The surface that the binder covers on this target, an HTH cro/C1-type domain-containing protein from an unclassified Sporosarcina, is mostly helical. A stretch near the start of the chain offers charged and polar side chains around a phenylalanine, and a later stretch mixes hydrophobic side chains with polar ones and an aspartate.

The target's sequence is: MDIGKFLRQCRKDHGMKQEELAFALNINQSDVSKIERGEKYPALDIFRNWTVQTQAIDLGIAFLYGTEILNTLPDIINTMSTMVAGIIHLF

The binder is a 118-residue nanobody, which starts as: EVQLVESGGGLVQAGGSLRLSCAASGSFPLGAVNRWYRQAPGKQRELVASIVLGRITFYVDSVKGRFTISRDNAENTLYLQMNSLKPEDTAVYYCWDFDVDGDLEEYWGQGTQVTVSS

Backbone model:
Amino acid sequence: MDIGKFLRQCRKDHGMKQEELAFALNINQSDVSKIERGEKYPALDIFRNWTVQTQAIDLGIAFLYGTEILNTLPDIINTMSTMVAGIIHLF
Amino acid sequence: EVQLVESGGGLVQAGGSLRLSCAASGSFPLGAVNRWYRQAPGKQRELVASIVLGRITFYVDSVKGRFTISRDNAENTLYLQMNSLKPEDTAVYYCWDFDVDGDLEEYWGQGTQVTVSS
């Protein structure tokens, strides 16, 4: 699981510079760089806010829960659709 | 390499319906997350809807209740059912694919025009 590469791709696809994202996350640009290179692991709140700021909540859900878990628990997928709709409303 | 091909666009009267399709070619399955975007003339491209694993769906407020994103894994095809169309839905619609478990790259279709006349 390469969390740094995933988060970097979210930022790049959204067109944000590292310094812009660092400002949005209220962390140093060096922390954004270290997280992207895998030299530092993000706290869960930083991961969540990163996906919010890069408009990648859908990608974040798929990354965190993995395709295998989501495929093997069909009832949880229906429940998550309801929960995620509420989460998008809050963000 | 994955190629995404949209179809189903066209001219429709307000209140009408269209179904957009996006087929992934090259024998590669669609990734875990798929999106539809649209871009009206002179405006920035905007997200319309997304779907995770063909099951978990998200919509922007302006299309909720009118549009439905879906996916057919057997046909390897992404759909957007567009009902109760309004002139403001006029745009080029793009399908988008991202493989979270694979190369972590986004892939875009070339777009299909939707024009809604009043």
């Amino acid at each position: 699981m390469d969390i740094g590469k995933f988060l970097r791709q979210c930022r790049k696809d959204h067109g944000m510079k590292q310094e812009e994202l660092a400002f949005a996350l209220n962390i140093n640009q060096s922390d954004v760089s270290k997280i992207e290179r895998g030299e530092k692991y993000p706290a869960l709140d930083i991961f969540r806010n990163w996906t919010v700021q890069t408009q990648a909540i859908d990608l974040g859900i798929a990354f965190l829960y993995g395709t295998e878990i989501l495929n093997t628990l069909p009832d949880i997928i229906n429940t998550m659709s309801t929960m995620v709709a509420g989460i998008i409303h809050l963000f | 390499e994955v190629q995404l091909v949209e179809s189903g666009g066209g001219l429709v009267q307000a209140g009408g319906s269209l179904r957009l399709s996006c087929a992934a070619s090259g024998s590669f399955p669609l990734g875990a997350v798929n999106r539809w975007y649209r871009q009206a003339p002179g405006k920035q491209r905007e997200l319309v809807a997304s779907i995770v694993l063909g099951r978990i769906t998200f919509y922007v407020d302006s299309v909720k209740g009118r549009f439905t994103i879906s996916r057919d894994n057997a046909e390897n095809t992404l759909y957007l059912q567009m009902n109760s169309l309004k002139p403001e839905d006029t745009a080029v619609y793009y399908c988008w694919d991202f493989d979270v478990d694979g190369d972590l790259e986004e892939y875009w279709g070339q777009g299909t025009q939707v024009t809604v006349s009043s």

Numbering is sequential along each chain and follows no antibody scheme. All structures and binding outcomes here are computed from modelled interfaces, and none is measured. In each trial a script makes several swaps in the binder, working from the best design so far, the incumbent. The starting design has no reliable placement on the target, so its contacts are unknown.

Trial 1 combines V33->I in CDR1, L53->I and F58->Y in CDR2, and E105->Q in CDR3, and what they do is reduce predicted binding. The swaps are chemically mild, but neither design is placed well enough for contacts to explain the loss.

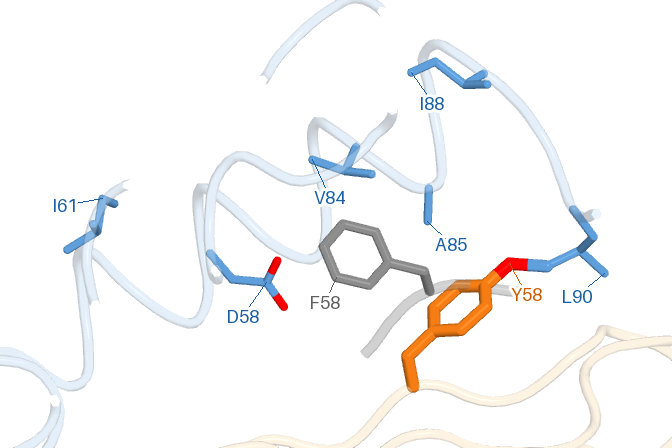
F58->Y, with the old side chain in gray, the new one in orange, and target residues including D58, I61 and I88 in blue. In every panel, a dashed line is a polar contact in that particular model; the text follows the consensus of the predictions, so the two can differ.

In trial 2, L53->R, F58->W, D101->N and L104->Y seem to hurt predicted binding. Two leucines give way to larger, more polar groups and CDR3 loses a negative charge, while the binder's position stays uncertain.

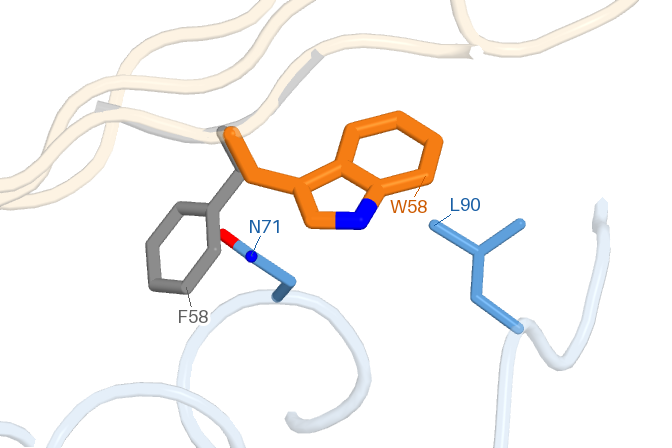
F58->W in superimposed binders, with target N71 and L90.

When trial 3 introduces L53->Y, I56->N, F58->Y and L104->R into the incumbent, modelled binding is weakened. Every swap adds polarity, which can make a surface costlier to bury, but there is no dependable interface against which to check that idea.

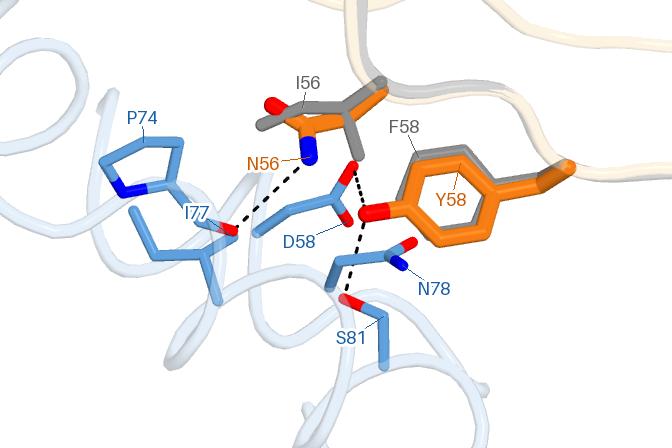
F58->Y and I56->N in superimposed binders, with target D58, I77 and N78.

After V52->N, R55->L, F98->H and L104->E in trial 4, the modelled interface is plausibly less stable. Three hydrophobic side chains become polar and an arginine becomes hydrophobic. Their partners on the target, if any, remain unknown.

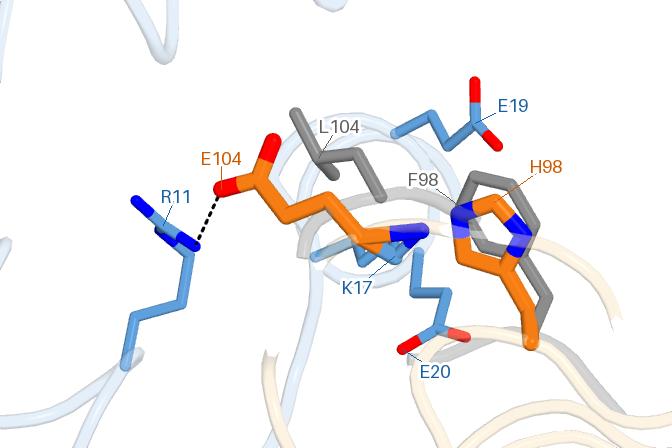
F98->H and L104->E in superimposed binders, with target R11, K17, E19 and E20.

What R35->Y and I56->N do in trial 5 is lower predicted affinity. CDR1 loses a positive charge and CDR2 a branched hydrocarbon, and without a settled pose either could be responsible.

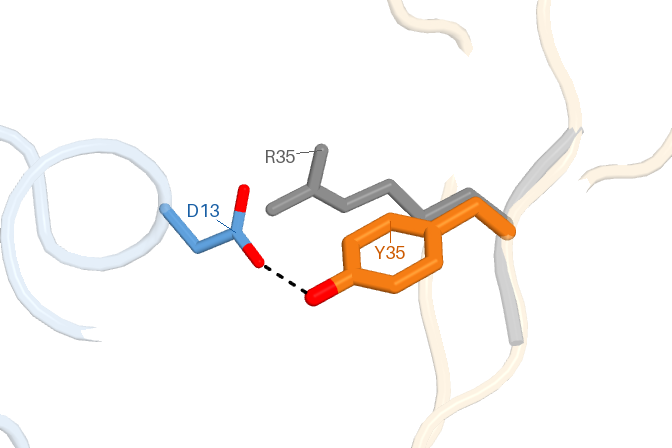
R35->Y in superimposed binders, with target D13.

Trial 6 makes S50->G, R55->K, F58->L and V100->A, which appear to hurt computed binding. All four side chains shrink, leaving less surface for packing, though no trustworthy contacts show whether that matters.

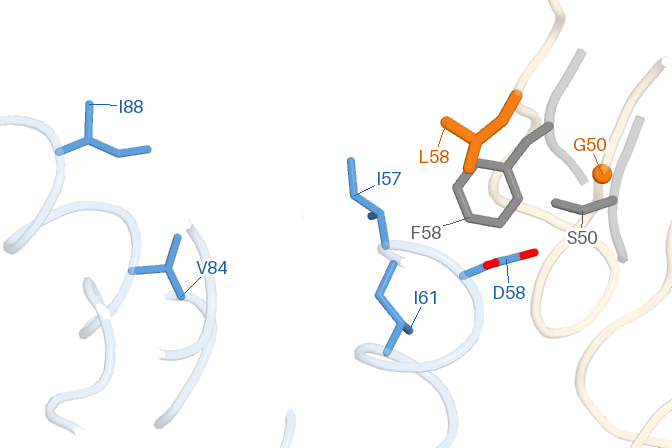
F58->L and S50->G, with target I57, D58 and I61.

When A32->G, R35->E, F58->D and F98->L enter the incumbent in trial 7, predicted binding is weakened. The binder becomes more negative and loses two aromatic rings, and it still finds no definite site.

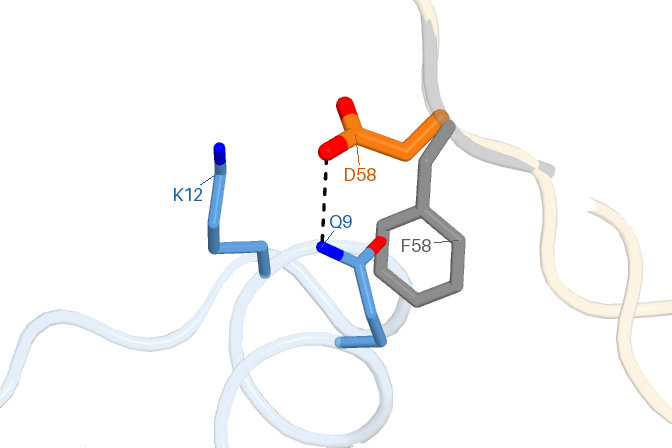
F58->D in superimposed binders, with target Q9 and K12.

With S50->T and L104->I in trial 8, the computed complex is plausibly less stable. Both swaps put a branch next to the backbone while keeping similar polarity. The geometry is too uncertain to supply a cause.

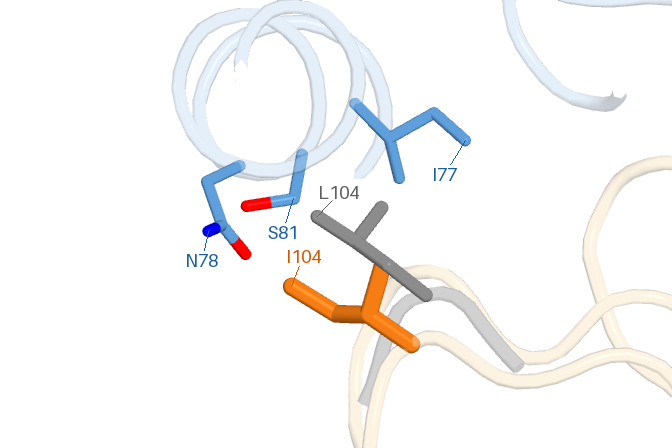
L104->I in superimposed binders, with target I77, N78 and S81.

The effect of V52->H and D101->T in trial 9 is to reduce predicted binding. Again there are no reliable contacts to compare, and the starting design remains the incumbent.

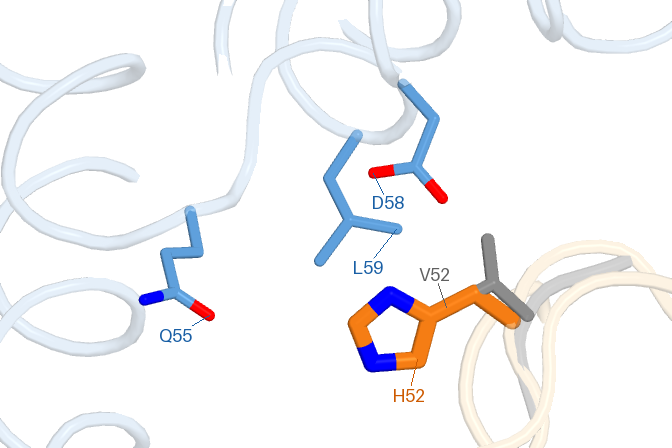
V52->H in superimposed binders, with target Q55, D58 and L59.

In trial 10, L30->R, T57->P and E106->D seem to help predicted binding, and all three are carried forward. The binder now takes a pose that can be interpreted. Its D106 hydrogen-bonds to target Q9 and rests against target D13, despite their shared negative charge. Its R30 only grazes target T67, and P57 has no consistent partner. The shorter acid may suit Q9, or proline may help by restricting the CDR2 backbone, but the trial cannot separate these effects.

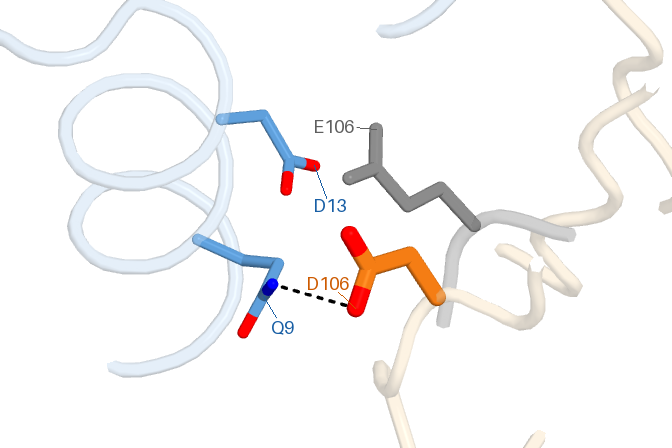
E106->D, with target Q9 and D13.

When trial 11 introduces V52->T and L53->F, modelled binding is weakened. In the incumbent, V52 lies against target D58 and A62, and L53 against target T67 and L70. The variant loses its defined pose. Threonine puts a hydroxyl where valine has a methyl group, which may be costly in a packed site, and a rigid ring may fit poorly at position 53.

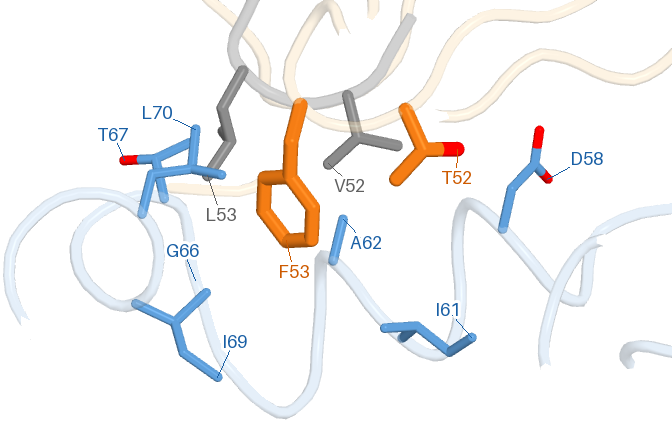
L53->F and V52->T, with target D58, A62, T67 and L70.

After V52->I, R55->K and F58->M in trial 12, the modelled interface is plausibly as stable as before, and the incumbent stays. Binder I52 keeps target D58 and exchanges A62 for I61, while M58 meets target D58 as the phenylalanine does. K55 loses the arginine's hydrogen bond to target N71, only brushing N71 and N78, and binder S50 loses its contact with target D58. CDR2 appears to tolerate this like-for-like chemistry, although gains and losses could be cancelling.

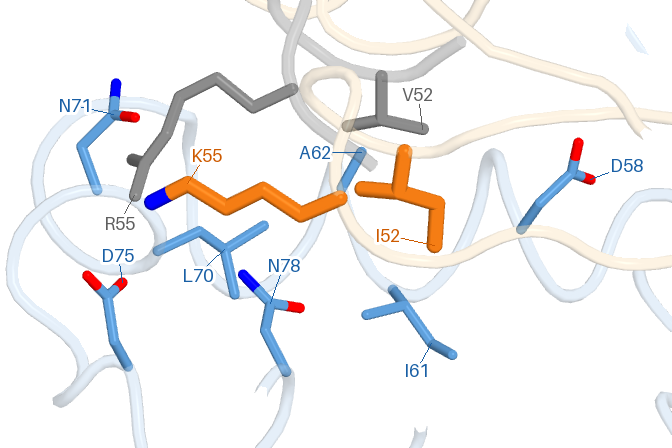
R55->K and V52->I, with target D58, I61, A62, N71 and N78.

What R30->W, F58->R and F98->S do in trial 13 is reduce predicted binding sharply. Beforehand, binder R30 skims target T67, F58 leans on target D58, and F98 covers target F6 and Q9. Afterwards no placement is dependable. Serine cannot reproduce the packing of one ring against another, which may account for part of the loss. Offering an arginine to target D58 does not rescue the set.

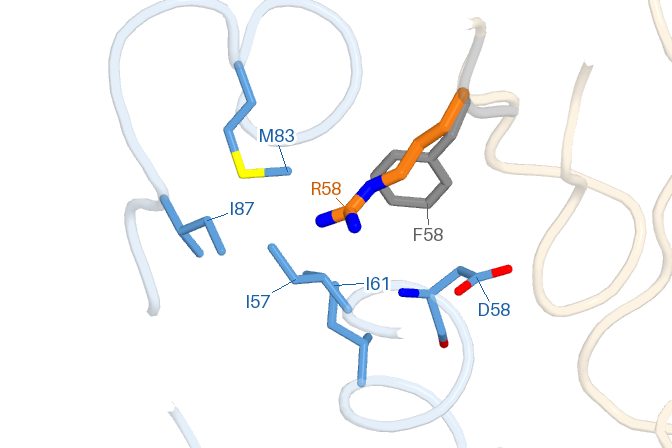
F58->R in superimposed binders, with target I57, D58 and I61.

Trial 14 brings L53->N, W96->Y, F98->H and E105->Y, which appear to hurt computed binding. All four positions touch the target in the incumbent: L53 at T67 and L70, W96 at L59, F98 at F6 and Q9, and E105 through a salt bridge to K5. The variant's pose is unresolved. Smaller, more polar rings at 96 and 98 may cover the target's hydrophobic side chains less well, but no single swap can be blamed.

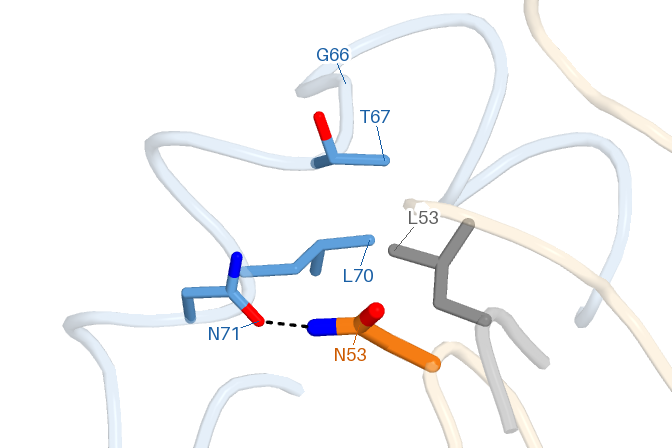
L53->N, with target G66, T67, L70 and N71.

When R30->T, I56->S, V100->I and L104->V enter the incumbent in trial 15, predicted binding is greatly weakened. Binder R30 has only its slight contact with target T67, whereas I56 sits against target I77, V100 against A62 and F63, and L104 against K5 and F6. The variant cannot be placed reliably. Both CDR3 swaps stay hydrophobic, so if they contribute, the likely reason is shape, with one side chain growing and the other losing reach.

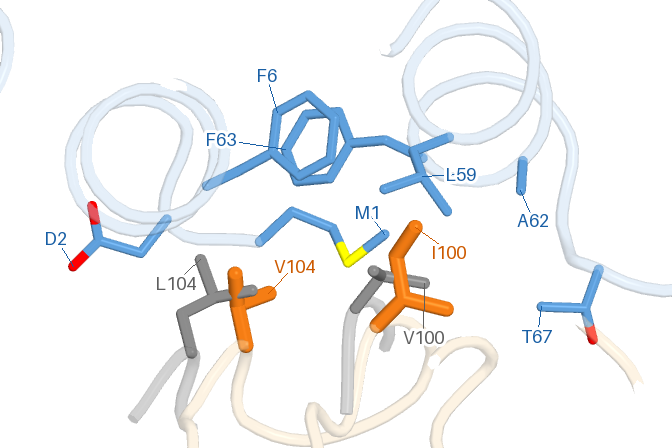
L104->V and V100->I, with target F6, L59, A62 and F63.

With A32->S, L53->P, F58->W and D103->E in trial 16, the modelled interface is plausibly more stable, and this design becomes the incumbent. The swapped residues explain little themselves. Position 32 still has no lasting contact, P53 keeps target T67 but loses L70, and W58 leaves target D58 to graze Q55. E103 retains a backbone hydrogen bond to target K5.

Elsewhere, binder D101 now settles against target T67 and hydrogen-bonds to its backbone, and framework W108 reaches target D13. Binder V33 and S50 lose their packing against target D58, and I56 leaves target I77. The benefit may therefore come from a shift in how the binder sits.

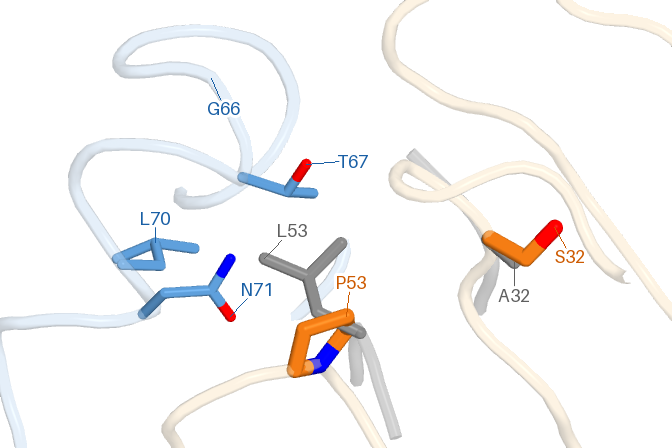
L53->P and A32->S, with target G66, T67, L70 and N71.

The effect of G31->Y and E105->Y in trial 17 is a large drop in predicted binding. In the incumbent, G31 just reaches target T67 and E105 forms a salt bridge with target K5. The variant has no settled pose. Glycine permits tight spaces and backbone angles that tyrosine does not, so CDR1 may be disturbed, and an aromatic ring may also be a poor match at 105.

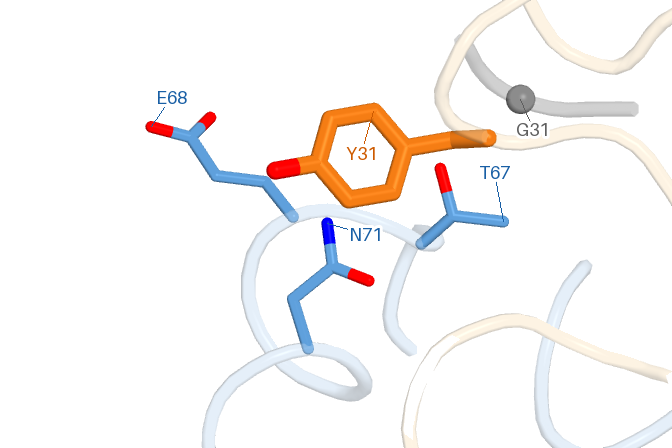
G31->Y in superimposed binders, with target T67, E68 and N71.

In trial 18, E105->K and D106->S seem to help predicted binding, and both are kept. Binder K105 gives up the salt bridge to target K5 and only brushes Q9, so that bridge is not essential in the model. Before the swap, binder D106 presses against the like charge of target D13. Neutral S106 instead hydrogen-bonds to both D13 and Q9, with a backbone hydrogen bond to Q9 as well. Replacing repulsion with hydrogen bonding is a likely source of the gain, though neither swap is tested alone.

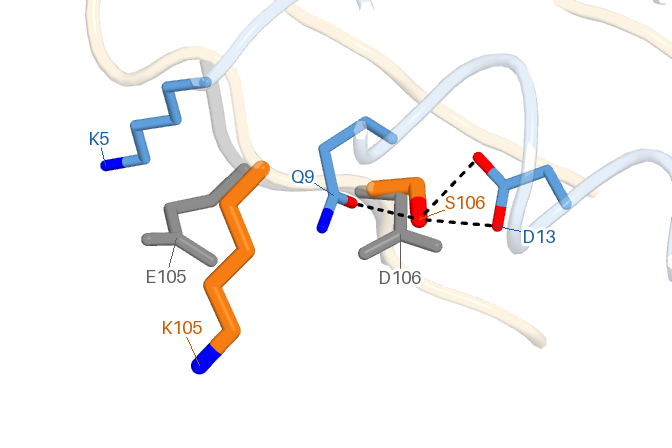
D106->S and E105->K, with target K5, Q9 and D13.

This design is the best overall, with predicted binding far better than at the start and an interface modelled with moderate confidence. Relative to the start it carries L30->R, A32->S, L53->P, T57->P, F58->W, D103->E, E105->K and E106->S.

Its sequence is: EVQLVESGGGLVQAGGSLRLSCAASGSFPRGSVNRWYRQAPGKQRELVASIVPGRIPWYVDSVKGRFTISRDNAENTLYLQMNSLKPEDTAVYYCWDFDVDGELKSYWGQGTQVTVSS

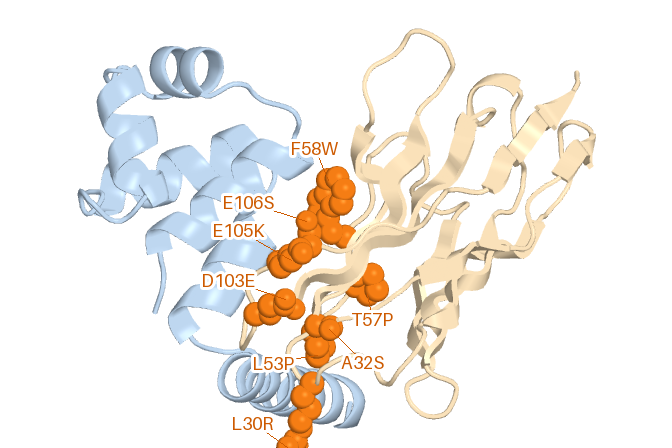
The final complex, with the target in pale blue, the binder in pale orange, and side chains that differ from the start as orange spheres.

The predictions favor a binder whose CDR3 lays a shaped hydrophobic surface across both stretches of the target. Binder W96 and F98, joined by V33 of CDR1, cover target L59, and F98 also meets F6 and Q9. Binder V100 rests on target A62, and L104 on D2, K5, F6 and F63. Every set that alters one of these binder residues fares worse, which argues for keeping the rings and the exact aliphatic shapes, although none is tested singly.

Around this core, the predictions favor partners suited to the target's acids and polar groups. Target D13 takes hydrogen bonds from binder S106 and W96, and through its backbone from framework R45. Target D58 takes a salt bridge from R35 and a hydrogen bond from S50, while target T67 hydrogen-bonds with D101. In CDR2, valine or isoleucine appears to suit position 52, and a compact proline is accommodated at 53.

The choices to avoid, on these predictions, are an acid at 106 beside target D13, polar replacements at 52, 98 or 104 and, more tentatively, bulky aromatics at 30, 31 or 105. A salt bridge to target K5 appears dispensable when the packing is preserved and a small, neutral hydrogen-bonding side chain faces target Q9 and D13.